The target is the restriction endonuclease type IV Mrr domain-containing protein from Catenulispora: MSDALMWSPNNGSGSEATVVEVFSKWLAEQGWELTRLPAHGDYPDIDARHPDGRRLVVEAKGFTRDSSTDLDAGYGQLLRRMKGEPATTYALVVAGTVVRFAQRVPSEVRSALGISLYTVDFTGKVALVDGSPL
The binder is a nanobody, and this is its starting sequence: QVQLVESGGGLVQAGGSLRLSCAASGSIFRIVLMGWYRQAPGKQRELVATITMLGKISYADSVKGRFTISRDNAKNTVYLQMNSLKPEDTAVYYCRHYVLRGSSLGDYWGQGTQVTVSS

Modelled complex:
Amino acid sequence: MSDALMWSPNNGSGSEATVVEVFSKWLAEQGWELTRLPAHGDYPDIDARHPDGRRLVVEAKGFTRDSSTDLDAGYGQLLRRMKGEPATTYALVVAGTVVRFAQRVPSEVRSALGISLYTVDFTGKVALVDGSPL
Amino acid sequence: QVQLVESGGGLVQAGGSLRLSCAASGSIFRIVLMGWYRQAPGKQRELVATITMLGKISYADSVKGRFTISRDNAKNTVYLQMNSLKPEDTAVYYCRHYVLRGSSLGDYWGQGTQVTVSS
Repeated sequence: MSDALMWSPNNGSGSEATVVEVFSKWLAEQGWELTRLPAHGDYPDIDARHPDGRRLVVEAKGFTRDSSTDLDAGYGQLLRRMKGEPATTYALVVAGTVVRFAQRVPSEVRSALGISLYTVDFTGKVALVDGSPL
Repeated sequence: QVQLVESGGGLVQAGGSLRLSCAASGSIFRIVLMGWYRQAPGKQRELVATITMLGKISYADSVKGRFTISRDNAKNTVYLQMNSLKPEDTAVYYCRHYVLRGSSLGDYWGQGTQVTVSS
């Protein structure tokens, strides 16, 4: 049932941009300060800092025609950014309709890599699938 | 294709030591996670130890202090030094490599090597 009323790339609902916007708002509500990112270059979708000294690096993926490939690319992007910086954690945030593609990487592997997995649904609700809560 | 070749298994008396090696060959761009798993007869496969590309190491509680995982990135090889072996360590040990190839992830497993610890 839930997927029949879910996001579509044709109406902007469930797009990566929408996932970024929803998750960014949710982070701000949790006390995170979002870093202003340049318009071009190899930057994460979200780079946030918390007053307690933590940094969060996020790749976001929305619903697309080729979500399987896009989710693998999301992991690749996170992995390339992992440089061992102190107090830095990593998350993949996805539209709920594509979470199964993110779960092709087993939860034990995400845990070993320090990657938390979140979903955003069409109502704007953020849910932790697995990993460390913020 | 990526191929994993394990070596170093065998029969050893309780209290003894073995060193397992797992070398990866083929088209590899970046190894993200290397690990050892084991499966005893009638049991589910379980994690023994992992090491990530950034050097983060994790062990199962049952082997902490006795087993040591290490790697040689130049040879795409992971090792498991097993000391103070117990009969309950008897299992087939499997090497696993999680590999980043371009923007795709691949999950590769070795064929397994038998470790038998006699009392």
Every structure and every outcome below is computed, not measured, so real experiments could disagree with the binding effects described.

## Trial 1: I28N, R30E and T50V

Residues are numbered sequentially along each chain. In CDR1, I28→N and R30→E replace two residues with no steady target contact. In CDR2, T50→V replaces one that only grazes the target's A112. What might a negative charge at position 30 find?

Result: the variant is predicted to strengthen binding, and it becomes the parent sequence. E30 now forms a salt bridge with the target's R80, a natural match of opposite charges. N28 still has no steady contact and V50 still just grazes A112, so their shares are unknown.

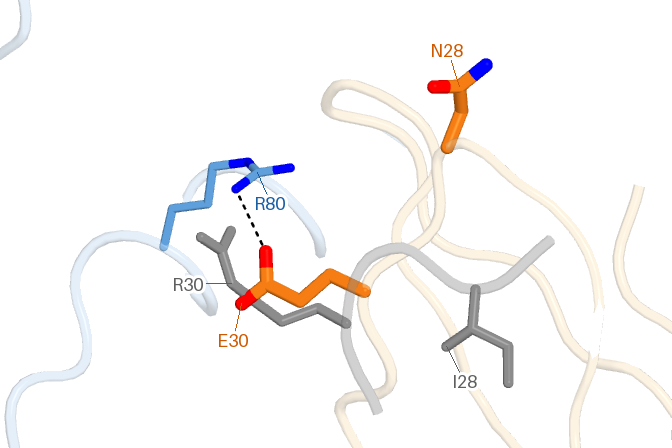
R30→E and I28→N, with old side chains in gray, new ones in orange and the target's R80 in blue. In every panel, a dashed line is a polar contact in that particular model; the text counts only contacts that most of the models share.

## Trial 2: Y98P, G102E and S104N

All three swaps fall in CDR3. Y98→P removes an aromatic side chain that rests against the target's V105 and V109. G102→E alters a residue whose backbone hydrogen-bonds to R80, and S104→N one that lightly meets D72 and A73. Can the loop absorb all this?

Result: this variant is predicted to weaken binding greatly, so the parent sequence stands. The model finds no binding pose it trusts, so no new contacts can be read. Losing the tyrosine's aromatic surface may contribute, but the three swaps cannot be separated.

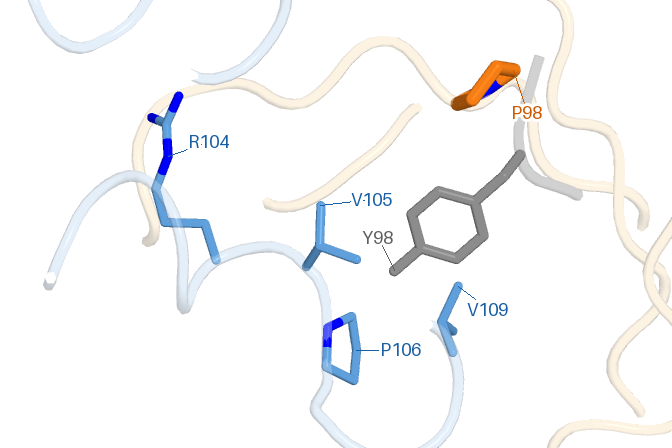
Y98→P beside the target's R104, V105, P106 and V109.

## Trial 3: R96K, Y98A and L105I

CDR3 changes again. R96→K keeps the positive charge at a residue lightly touching the target's P106. Y98→A trims the side chain against V105 and V109. L105→I alters a residue that lies on Y75 and L79 while its backbone hydrogen-bonds with that of D72. Are these gentler swaps tolerated?

Result: binding is predicted to weaken greatly, and the parent sequence is kept. Again the complex has no reliable modelled pose. Alanine offers far less nonpolar surface than tyrosine, a plausible part of the loss, though the other swaps may matter too.

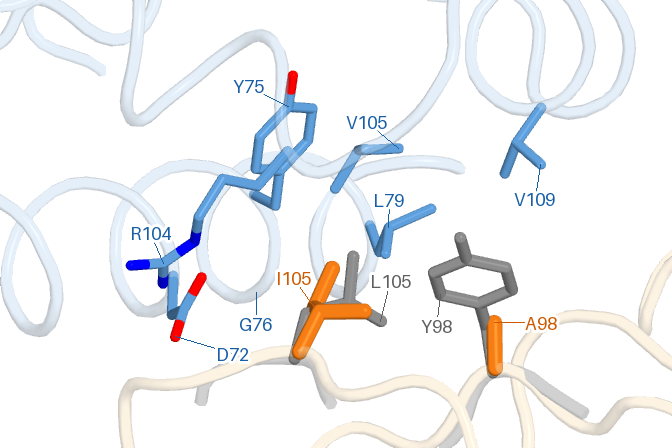
L105→I and Y98→A, with the variant laid onto the earlier pose, near the target's D72, Y75, L79, V105 and V109.

## Trial 4: V32N and K56T

V32→N, in CDR1, puts a polar side chain where valine lightly meets the target's L79 and L113. K56→T, in CDR2, shortens a side chain that hydrogen-bonds to the backbone of S111. Which matters more, the greasy contact or the hydrogen bond?

Result: the pair is predicted to weaken binding greatly, leaving the parent sequence unchanged. With no dependable pose, the question stays open. Asparagine's polarity suits two leucines poorly, and threonine may be too short to replace lysine's reach.

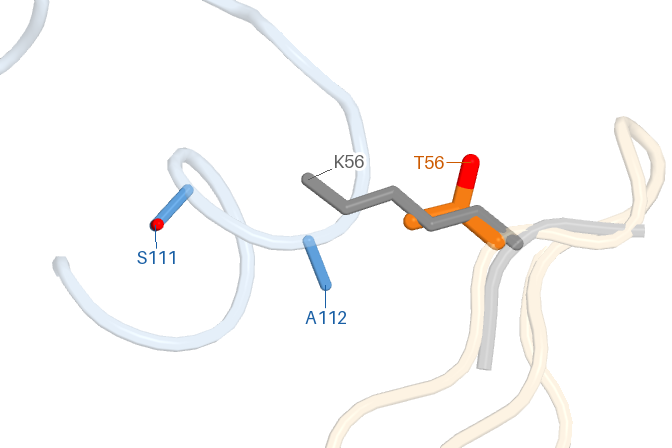
K56→T, with the variant laid onto the earlier pose, near the target's S111 and A112.

## Trial 5: L54N, R96K and Y98F

In CDR2, L54→N makes a residue that rests on the target's M82 polar. In CDR3, R96→K again alters the light neighbor of P106, while Y98→F keeps the aromatic ring facing V105 and V109 but drops its hydroxyl. Is the ring enough?

Result: a large predicted weakening, so nothing is carried forward. The model cannot settle on a pose. The ring alone does not rescue this combination, but L54→N also gives up a nonpolar side chain beside methionine, so the missing hydroxyl cannot be singled out.

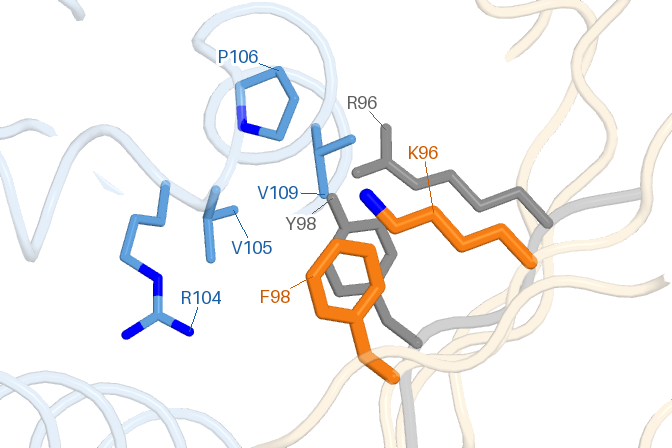
Y98→F and R96→K near the target's R104, V105, P106 and V109.

## Trial 6: V32S, Y98K and L100V

V32→S makes the CDR1 residue near the target's L79 and L113 small and polar. In CDR3, Y98→K puts a charge against V105 and V109, and L100→V shortens a side chain lying on L79 and R80. How much nonpolar surface can be spared?

Result: the variant is predicted to weaken binding greatly, and the parent sequence remains. No pose is modelled with confidence. All three swaps reduce or interrupt nonpolar surface, which may be the common cause.

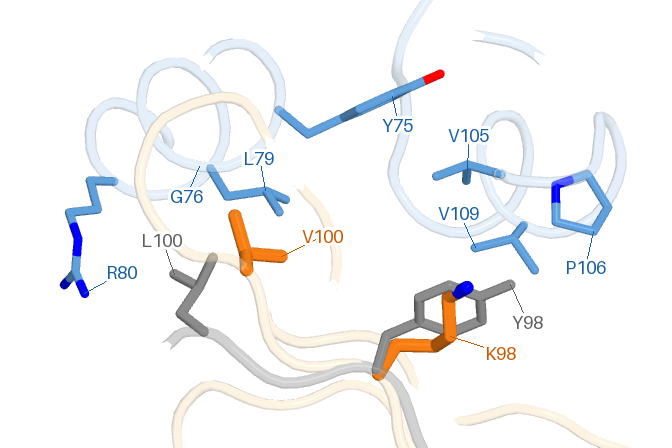
Y98→K and L100→V, with the variant laid onto the earlier pose, near the target's G76, L79, R80, V105 and V109.

## Trial 7: E30I and S103D

E30→I, in CDR1, removes the acid that pairs with the target's R80. S103→D, in CDR3, adds one at a serine that lightly touches D72, A73, G76, Q77 and R80. Can the negative charge simply move?

Result: the swap pair is predicted to weaken binding, so E30 and S103 stay. D103 does form a salt bridge with R80 and rests on A73, while I30 makes no steady contact. V32 gains a contact with L113, but L33 loses its own there and K56 loses its hydrogen bond to S111. The new salt bridge apparently does not cover these losses.

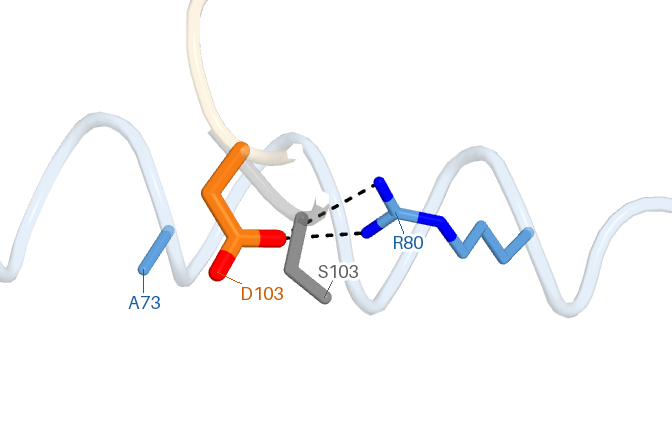
S103→D near the target's A73 and R80.

## Trial 8: Y98K and L105I

Two CDR3 positions return together. Y98→K replaces the aromatic residue against the target's V105 and V109. L105→I reshapes the side chain on Y75 and L79, whose backbone also hydrogen-bonds with that of D72. Does this narrower pair fare better?

Result: it is predicted to weaken binding greatly, and the parent sequence carries on. The pose is again unreliable. A charged lysine is a poor partner for two valines, though isoleucine's effect remains entangled with it.

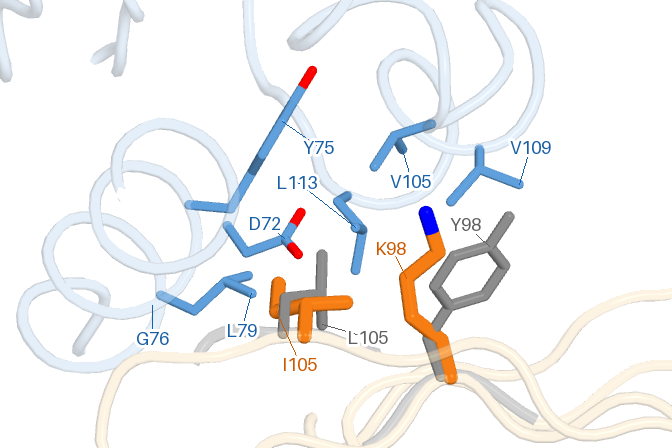
L105→I and Y98→K, with the variant laid onto the earlier pose, near the target's D72, Y75, L79, V105 and V109.

## Trial 9: L33I, Y98N and S103A

L33→I, in CDR1, subtly reshapes a side chain resting on the target's L113. In CDR3, Y98→N swaps the aromatic residue by V105 and V109 for a small polar one, and S103→A removes a hydroxyl near D72, A73, G76, Q77 and R80. Which looks riskiest?

Result: predicted binding falls sharply, and none of the swaps is kept. The model offers no trustworthy placement. Asparagine's polarity beside valines is the clearest mismatch, but that remains an inference.

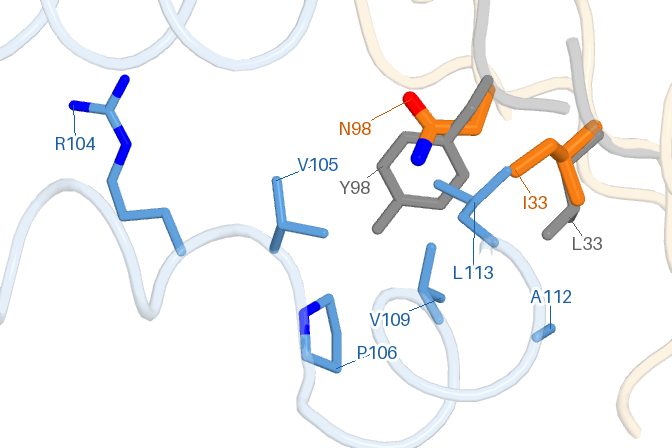
L33→I and Y98→N, with the variant laid onto the earlier pose, near the target's V105, P106, V109 and L113.

## Trial 10: E30R, V50T and R101L

E30→R, in CDR1, reverses the charge that pairs with the target's R80. V50→T, in CDR2, alters a residue grazing A112, and R101→L, in CDR3, one without steady contact. What happens when arginine faces arginine?

Result: the variant is predicted to weaken binding, so the parent sequence keeps E30. R30 only skims L79, R80 and M82, and like charges would be expected to repel. T50 and L101 have no steady contact. V32 gains L113, but L33 loses it, L100 loses L79 and K56 loses its bond to S111.

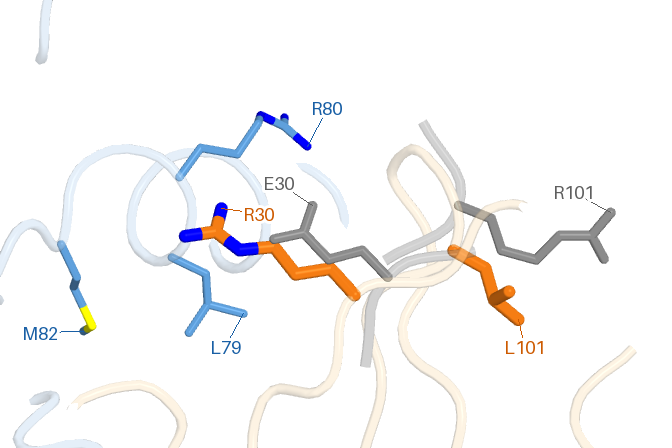
E30→R and R101→L near the target's L79, R80 and M82.

## Trial 11: T52F and Y98L

T52→F, in CDR2, puts a large ring where threonine rests on the target's A112. Y98→L, in CDR3, keeps a nonpolar side chain near V105 and V109 but gives up the aromatic ring. Is nonpolar character sufficient?

Result: binding is predicted to weaken greatly, and the parent sequence is unchanged. No confident placement emerges. Phenylalanine may be too bulky for the threonine's place, leucine may be a poor stand-in for tyrosine, or both.

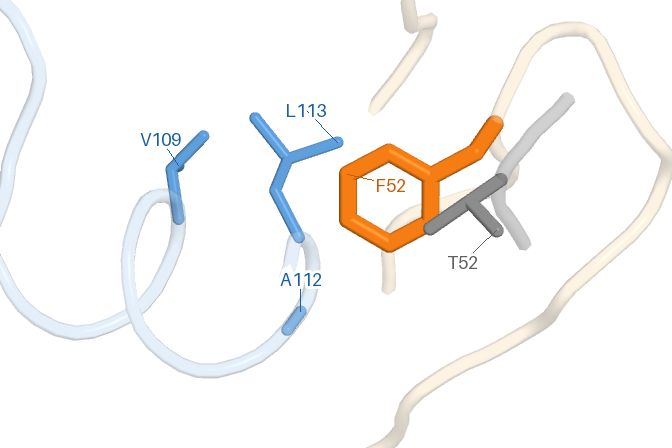
T52→F near the target's V109, A112 and L113.

## Trial 12: E30Q and K56Y

E30→Q, in CDR1, keeps a similar size but loses the charge that pairs with the target's R80. K56→Y, in CDR2, replaces the side chain that hydrogen-bonds to the backbone of S111. Can neutral polar groups take over?

Result: the variant is predicted to weaken binding, and both original residues are retained. Neither Q30 nor Y56 makes a steady contact. Without its charge, glutamine cannot form the salt bridge, which probably accounts for some of the loss.

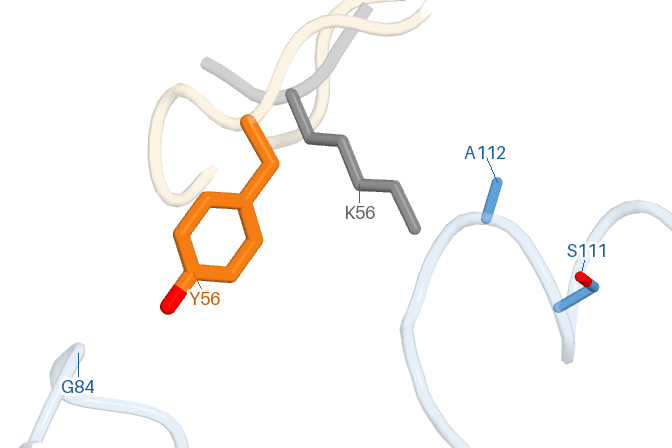
K56→Y near the target's G84, S111 and A112.

## Trial 13: V50M and L105H

V50→M, in CDR2, lengthens a side chain grazing the target's A112. L105→H, in CDR3, replaces the leucine on Y75 and L79, whose backbone pairs with that of D72. Could histidine find a polar partner instead?

Result: it does, yet the variant is predicted to weaken binding greatly, and the parent sequence stays. H105 hydrogen-bonds to D72 and lies against D72, R104 and V105, while M50 still only grazes A112. Contacts from L33 to L113, M53 to M82 and K56 to S111 disappear. The polar histidine seems a poor substitute for leucine's nonpolar contacts.

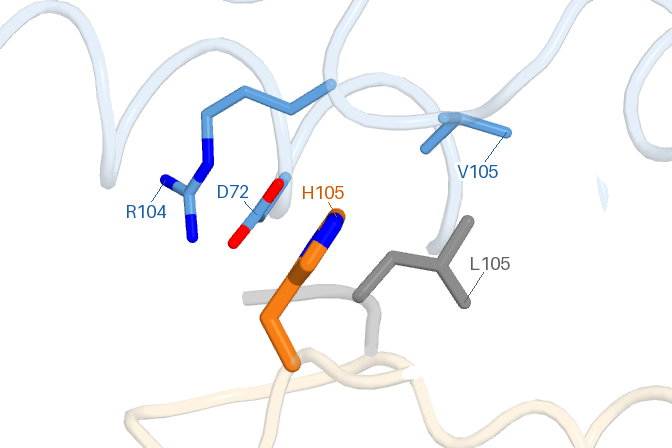
L105→H, with the old binder laid onto the new pose, near the target's D72, R104 and V105.

## Trial 14: V32F and L33R

Both swaps are in CDR1. V32→F enlarges a side chain lightly touching the target's L79 and L113, and L33→R puts a charge where leucine rests on L113. Will size compensate for charge?

Result: the pair is predicted to weaken binding greatly, so neither is adopted. The pose cannot be trusted. Arginine's charge is ill suited to a leucine neighbor, though F32 may also be at fault.

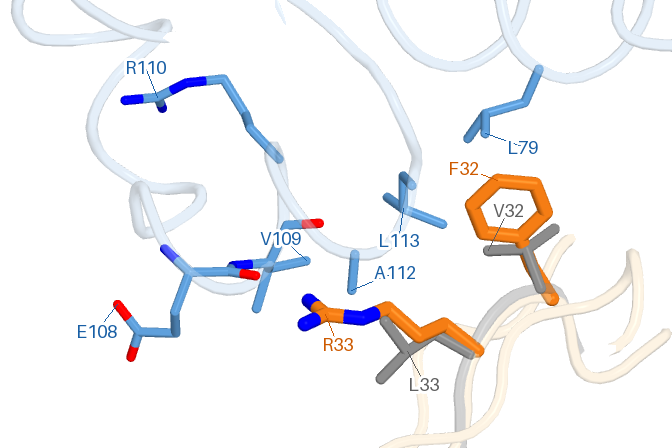
L33→R and V32→F, with the variant laid onto the earlier pose, near the target's L79, V109 and L113.

## Trial 15: M53F and S104L

M53→F, in CDR2, exchanges one nonpolar side chain for another against the target's L79 and M82. S104→L, in CDR3, enlarges a serine that lightly meets D72 and A73. Is there room for more nonpolar surface?

Result: the variant is predicted to strengthen binding, and both swaps enter the parent sequence. F53 keeps the contacts with L79 and M82, L104 now rests firmly on D72 and A73, and K56 gains contact with A112. The added nonpolar surface likely helps, though each swap's share is unknown.

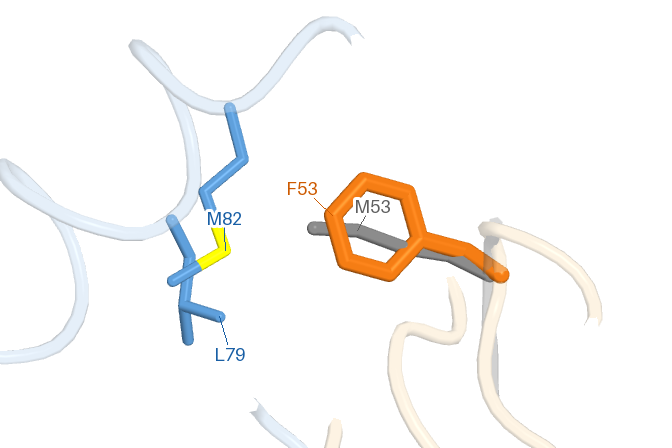
M53→F near the target's L79 and M82.

## Trial 16: V32F and L33I

CDR1 is revisited in the new parent sequence. V32→F enlarges the light neighbor of the target's L79 and L113, and L33→I reshapes the residue on L113. With no charge introduced, does the region adapt?

Result: the variant is predicted to weaken binding greatly, and V32 and L33 remain. Yet F32 rests on L79, I33 on V109 and L113, L100 gains G76 and L105 gains D72. Against that, F53 loses L79, and L104 loses D72 and A73. These contacts do not fully explain so large a drop.

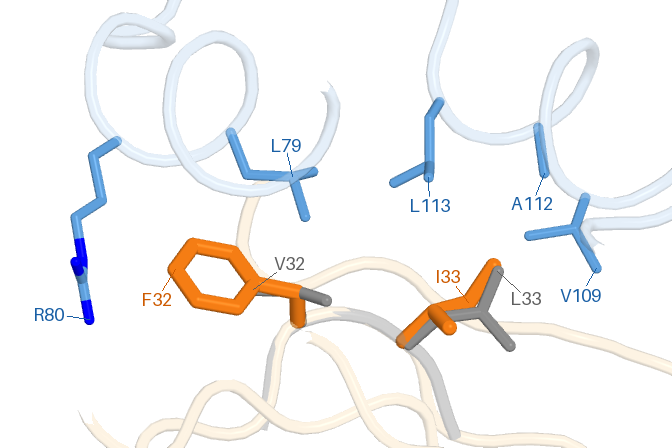
L33→I and V32→F near the target's L79, R80, V109, A112 and L113.

## Trial 17: M34A and S103D

M34→A, in CDR1, trims a residue without steady target contact. S103→D, in CDR3, again puts an acid where serine lightly touches D72, A73, G76, Q77 and R80, this time with E30 in place. Can R80 use two acidic partners?

Result: the variant is predicted to strengthen binding and becomes the parent sequence. D103 forms a salt bridge with R80, and opposite charges offer a likely reason. A34 still touches nothing steadily, so its contribution is unclear.

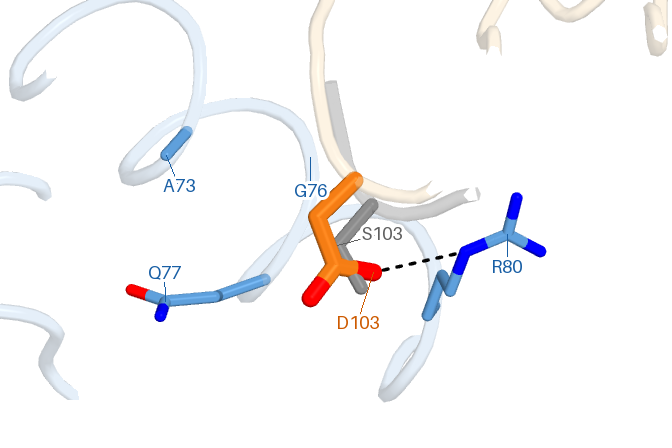
S103→D near the target's A73, G76, Q77 and R80.

## The best design

The variant from trial 17 is the overall best, with predicted binding far stronger than the starting design's: QVQLVESGGGLVQAGGSLRLSCAASGSNFEIVLAGWYRQAPGKQRELVAVITFLGKISYADSVKGRFTISRDNAKNTVYLQMNSLKPEDTAVYYCRHYVLRGDLLGDYWGQGTQVTVSS

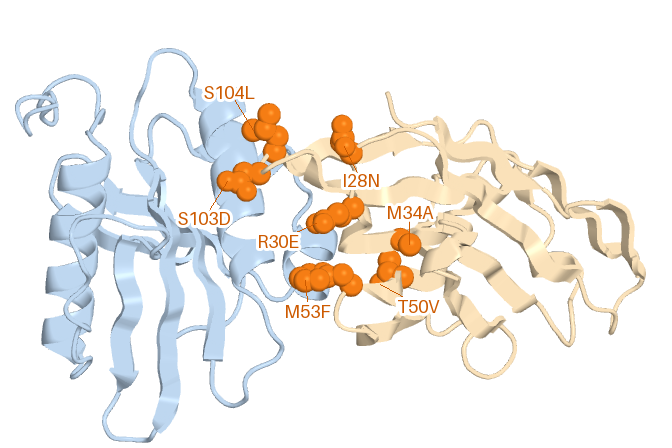
The whole complex, target in pale blue and binder in pale orange, with side chains that differ from the start as orange spheres.

## What this target wants from a binder

The predictions favor a nonpolar surface framed by acids. Y98 meets V105 and V109, and every variant replacing it fares far worse, including those with phenylalanine or leucine. Other swaps always came along, but keeping tyrosine is the safest choice. L105, on Y75 and L79, also looks best left as leucine, as do V32 and L33 in their original forms beside L79, V109 and L113.

R80 favors negative charge. Position 30 wants glutamate: isoleucine, arginine and glutamine all accompany weaker predicted binding. Aspartate at 103 appears useful when E30 is kept, not as its replacement. K56 is worth keeping for its hydrogen bond to the backbone of S111.

Phenylalanine at 53, against L79 and M82, and leucine at 104, against D72 and A73, are favored as a pair. What to avoid is polar or charged side chains facing the nonpolar patch, and positive charge facing R80. Even similar-looking nonpolar swaps deserve caution there.